# Designing a minibinder for isopentenyl-diphosphate Delta-isomerase

The target is isopentenyl-diphosphate Delta-isomerase from Vibrionaceae.

Target sequence: MIEEQVILVDPQGRELGVEEKMQAHRDGVLHLAFSVLLYRDRGNEREFLMQQRALGKYHSGGLWTNTCCSHPRQGESMEQAGIRRLAEEMGVVDIQALVDVANFVYRAELGNGLVEHELDHVLVASATDITVVPNPEEVLAYRWWPQSELQTALEQAPEHFTAWFPQVLALAETNA

Starting binder: DRREELRKLFKNARTSDEFRAELRIIQREASRLIKLFFEDPSENNRIAVKIVQEEYEVLSELYEAQKEAEEAA

Every structure and binding outcome described here is computed, not measured.

## 1. Positions 27, 34 and 71

How does the starting binder respond to lysine in place of Gln27 and valine in place of Ile34 on helix 2, plus alanine in place of Glu71 on helix 3?

Result: The calculation strongly disfavors this candidate. Originally, Gln27 hydrogen-bonds to the backbone of target Pro134, and Ile34 rests against target Ala87, Gly91 and Val93. The candidate cannot be placed reliably, and no single replacement can be blamed.

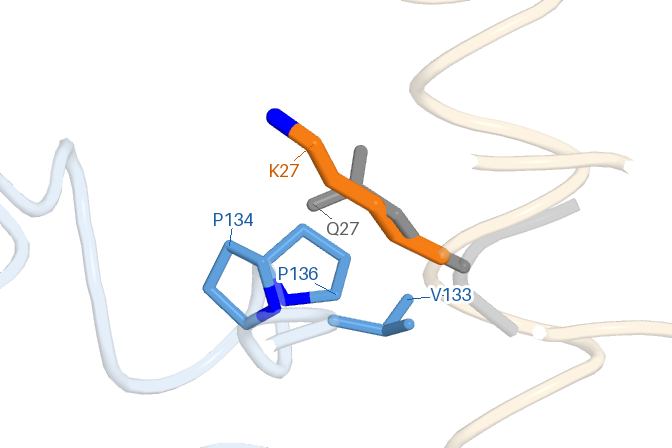
Lysine (orange) in place of Gln27 (gray), with target Val133, Pro134 and Pro136 (blue). Only one of the repeated predictions is pictured each time, with dashes for its possible hydrogen bonds; a bond that most other predictions lack is treated as absent in the text.

## 2. Positions 28, 34 and 56

What about alanine in place of Arg28, leucine in place of Ile34 and, on helix 3, phenylalanine in place of Tyr56?

Result: Binding is predicted to be much weaker. Alanine cannot keep Arg28's salt bridge to target Glu137, which may contribute, but no dependable complex emerges. The starting binder remains the current lead.

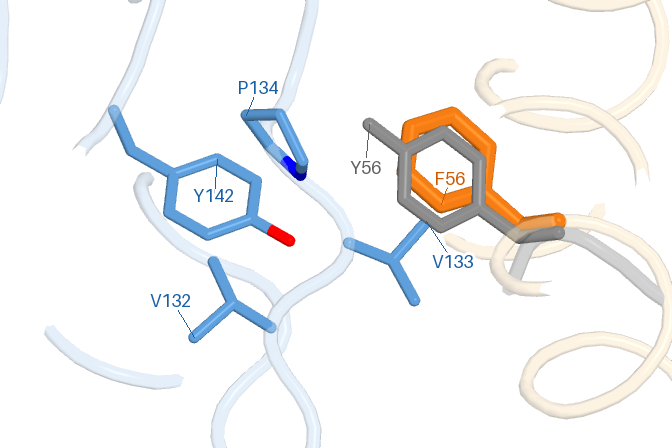
Phenylalanine in place of Tyr56, overlaid on the earlier pose near target Val133 and Pro134.

## 3. Position 38

Does leucine in place of Phe38 suit helix 2?

Result: It is predicted to improve binding, and this candidate becomes the current lead. Phenylalanine contacts target Ile83 and Ala87, whereas leucine contacts Ala87 and Glu88. Binder Lys50 also gains a salt bridge to target Asp94, so the smaller side chain may let the helices settle better.

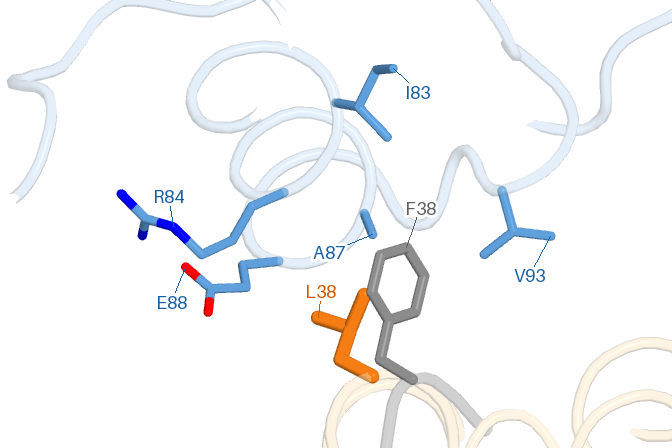
Leucine in place of Phe38, with target Ile83, Ala87 and Glu88.

## 4. Position 57

What does glutamine in place of Glu57 do on helix 3?

Result: The replacement is predicted to be neutral and is not kept. The hydrogen bond to target Thr131 disappears, but packing there persists, and binder Phe37 now reaches target Val93.

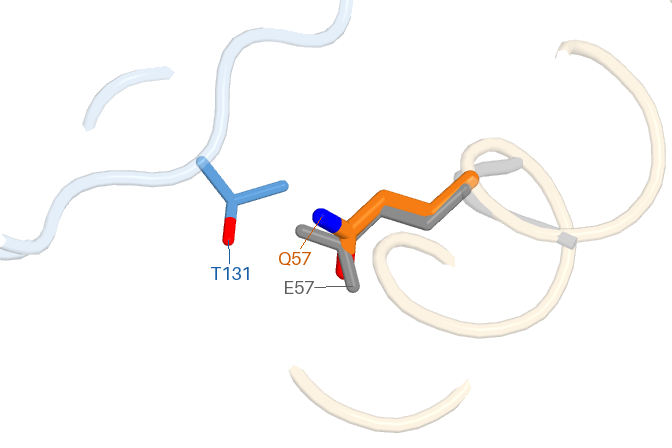
Glutamine in place of Glu57, beside target Thr131.

## 5. Position 51

Does alanine in place of Ile51, also on helix 3, matter?

Result: It is predicted to be harmless, leaving the current lead unchanged. Neither side chain makes lasting contact with the target.

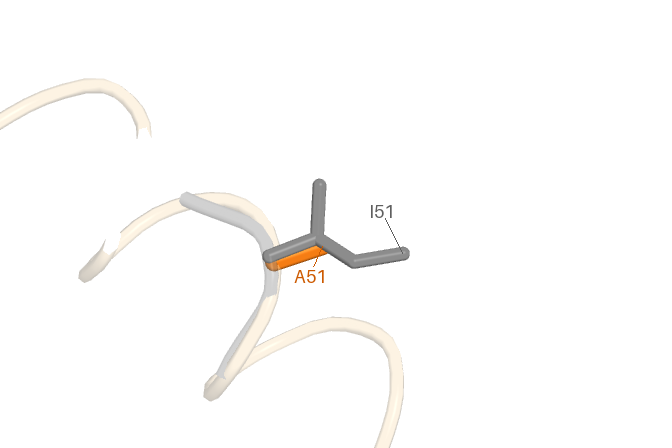
Alanine in place of Ile51, with no target residue nearby.

## 6. Positions 24, 27 and 28

How does helix 2 fare with methionine in place of Arg24, isoleucine in place of Gln27 and tryptophan in place of Arg28?

Result: The combination is predicted to be highly deleterious, with no trustworthy binding arrangement. In the current lead, both arginines only graze the target loop around Pro136, so losing Gln27's hydrogen bond may be the greater cost.

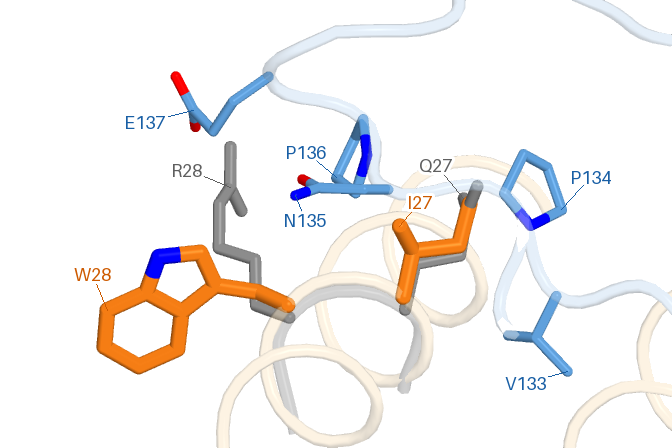
Tryptophan in place of Arg28 and isoleucine in place of Gln27, overlaid on the earlier pose along target Val133 to Glu137.

## 7. Position 27

What happens with isoleucine in place of Gln27 alone?

Result: This is predicted to impair binding severely. Isoleucine still touches target Pro136 but cannot hydrogen-bond to the Pro134 backbone, and binder Ala30 loses target Val133. New contacts with target Arg84 and Val93 do not compensate, suggesting that glutamine's amide anchors the helix to the loop.

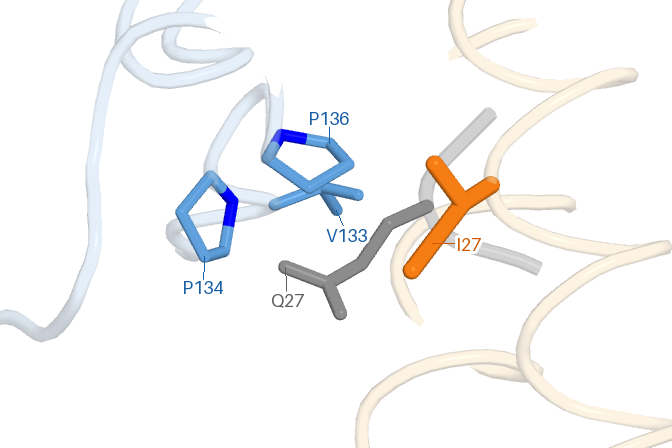
Isoleucine in place of Gln27, with target Val133, Pro134 and Pro136.

## 8. Position 11

Does serine in place of Lys11, in a binder loop, change anything?

Result: The predicted effect is neutral, and lysine stays. Neither residue consistently engages the target.

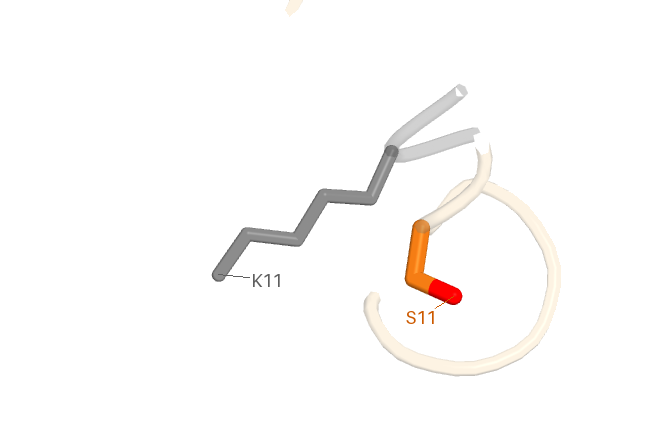
Serine in place of Lys11, with no target residue in range.

## 9. Positions 28, 46 and 57

What follows from leucine in place of Arg28, with aspartate in place of Arg46 and arginine in place of Glu57 on helix 3?

Result: This candidate is predicted to bind more weakly, in a different pose. Leu28 loses arginine's faint contacts, Asp46 hydrogen-bonds to target Gln96 instead of brushing Asp94, and Arg57 leaves target Thr131 for a salt bridge with Asp94. New polar contacts need not mean a better interface.

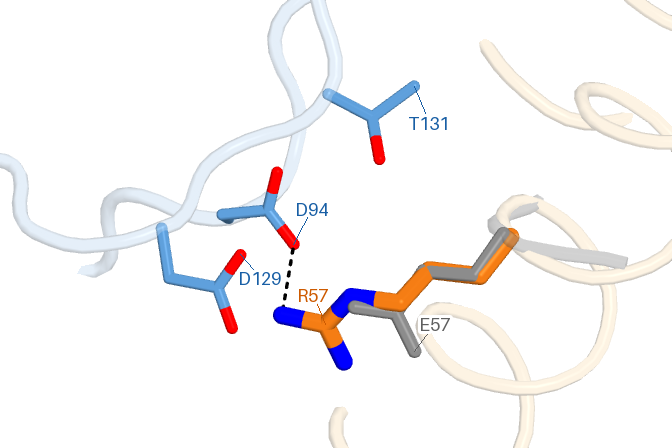
Arginine in place of Glu57, with the old binder overlaid on the new pose near target Asp94, Asp129 and Thr131.

## 10. Positions 24, 34 and 57

How do leucine in place of Arg24, threonine in place of Ile34 and glutamine in place of Glu57 combine?

Result: Together they are predicted to be neutral, and none is kept. Leu24 sits more firmly against target Pro136, Thr34 retains target Ala87 but loses Gly91, and Gln57 touches target Thr131 without a hydrogen bond. Small gains and losses may cancel.

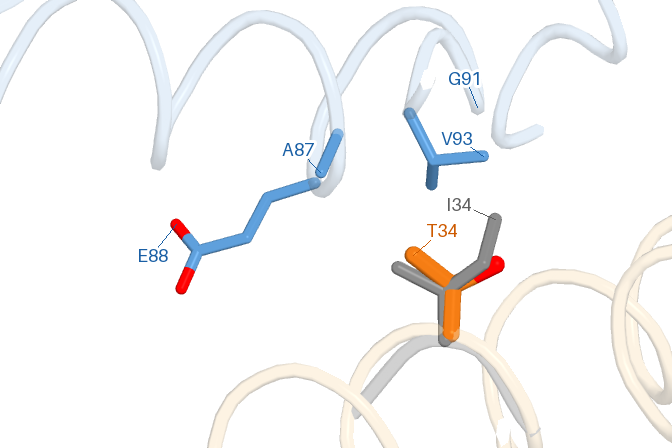
Threonine in place of Ile34, with target Ala87, Gly91 and Val93.

## 11. Positions 24, 30 and 53

What about lysine in place of Arg24 and glutamate in place of Ala30 on helix 2, with asparagine in place of Gln53 on helix 3?

Result: The set is predicted to be very harmful and yields no reliable complex. Ala30 lies against target Val133, where a larger, charged group may not fit. Gln53 hydrogen-bonds to the backbone of target Gly91, which the shorter asparagine might miss. Neither explanation is tested separately.

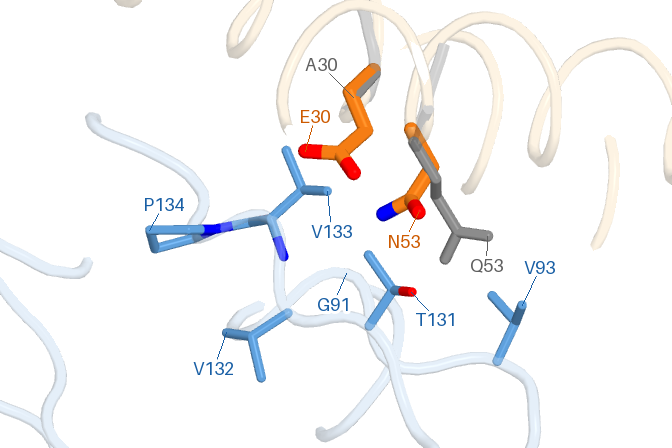
Asparagine in place of Gln53 and glutamate in place of Ala30, overlaid on the earlier pose near target Gly91, Thr131 and Val133.

## 12. Position 38

Does tryptophan in place of Leu38 suit helix 2?

Result: The calculation disfavors it, so leucine stays. Tryptophan keeps target Ala87 and reaches Ile83 and Arg84, but loses Glu88. Both aromatics trail leucine, suggesting that this target helix prefers a smaller aliphatic partner.

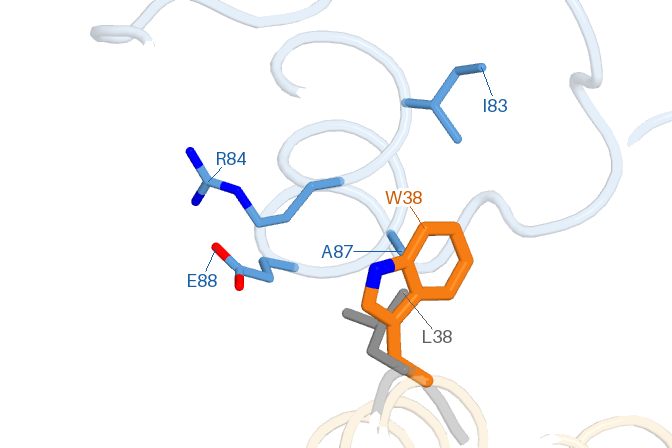
Tryptophan in place of Leu38, with target Ile83, Arg84, Ala87 and Glu88.

## 13. Position 56

What does phenylalanine in place of Tyr56 do alone?

Result: It is predicted to be harmless, though it is not adopted. Both rings cover target Val133 and Pro134, so the hydroxyl seems dispensable. Candidate 2's decline therefore probably involves its other replacements.

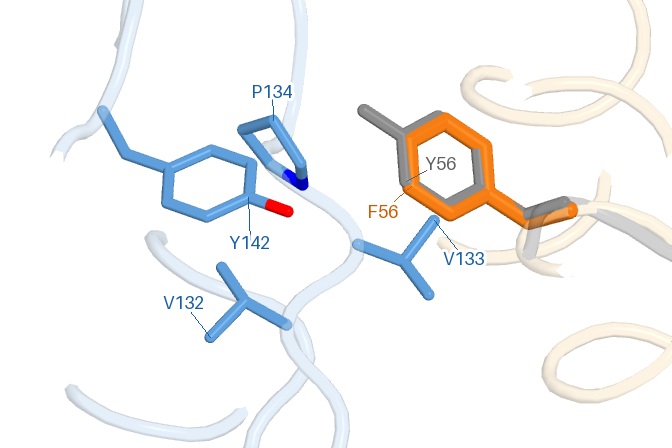
Phenylalanine in place of Tyr56, with target Val133, Pro134 and Tyr142.

## 14. Positions 14, 37 and 46

How does the binder respond to lysine in place of Arg14 in a loop, tryptophan in place of Phe37 on helix 2 and tyrosine in place of Arg46?

Result: The combination is predicted to be beneficial and becomes the current lead. Trp37 rests on target Val93, where phenylalanine lacks steady contact, and Tyr46 turns a glancing touch on target Asp94 into a hydrogen bond. Position 14 stays out of the interface, so the aromatics plausibly explain the gain, though neither is tested alone.

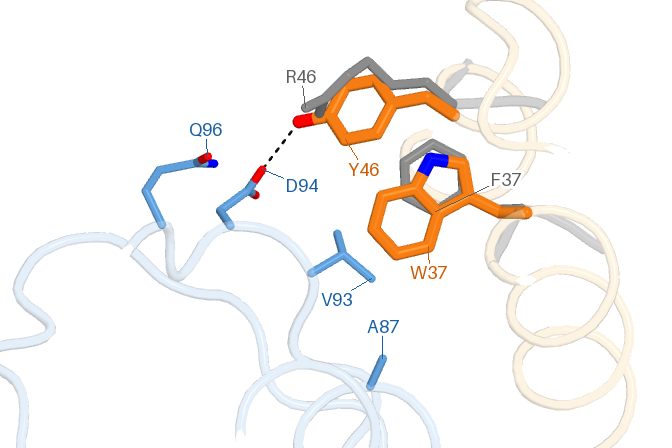
Tyrosine in place of Arg46 and tryptophan in place of Phe37, with target Val93 and Asp94.

## 15. Position 34

What happens with valine in place of Ile34 alone?

Result: The prediction is neutral, and isoleucine stays. Valine keeps target Ala87 but loses Gly91 and Val93, while binder Ala30 loses target Val133. The contacts do not explain why this costs so little.

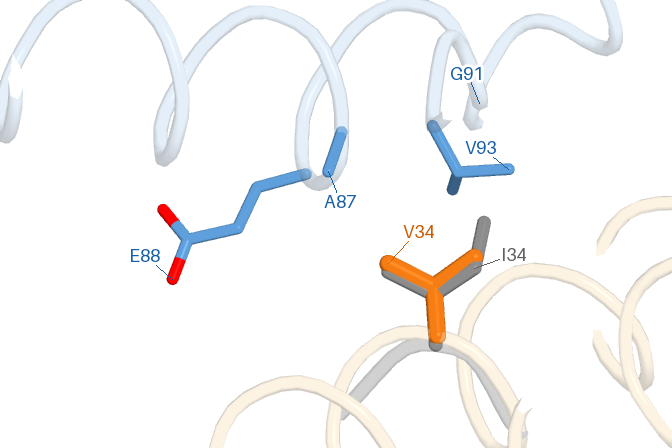
Valine in place of Ile34, with target Ala87, Gly91 and Val93.

## What this target wants

Candidate 14 is the best overall and is strongly favored over the start by the calculation. It carries Lys14, Trp37, Leu38 and Tyr46, and its interface is confidently modelled.

Final binder: DRREELRKLFKNAKTSDEFRAELRIIQREASRLIKLWLEDPSENNYIAVKIVQEEYEVLSELYEAQKEAEEAA

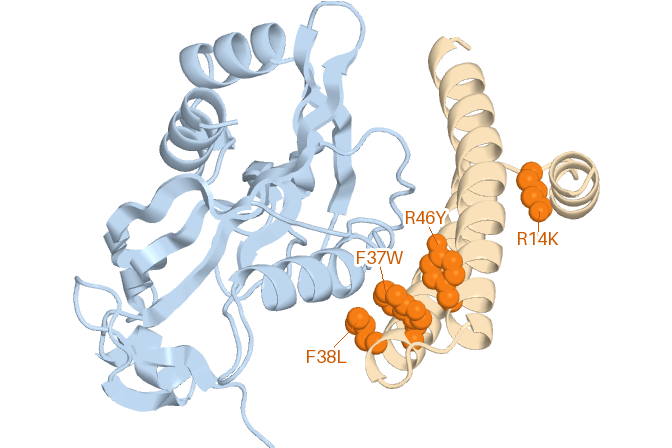
The final complex, with the target pale blue, the binder pale orange and the replaced side chains as orange spheres.

The predictions favor two binder helices that grip the target's loop backbone with amide side chains. The clearest case is Gln27, bonded to target Pro134. Gln53, bonded to target Gly91, may play a similar role.

Around these, the favored packing puts a small Ala30 and an aromatic ring at binder position 56 against target Val133, Trp37 and Val49 against target Val93, and Leu38 against target Arg84, Ala87 and Glu88. Binder position 34 accepts isoleucine or valine. Tyr46 and Lys50 supply polar partners for target Asp94, and Arg28 pairs with target Glu137. Binder positions 11, 51 and 57 appear tolerant of the single replacements tried.

The predictions argue against removing Gln27's hydrogen bond or placing an aromatic at position 38. Less directly, they caution against enlarging Ala30, shortening Gln53 or removing Arg28's charge.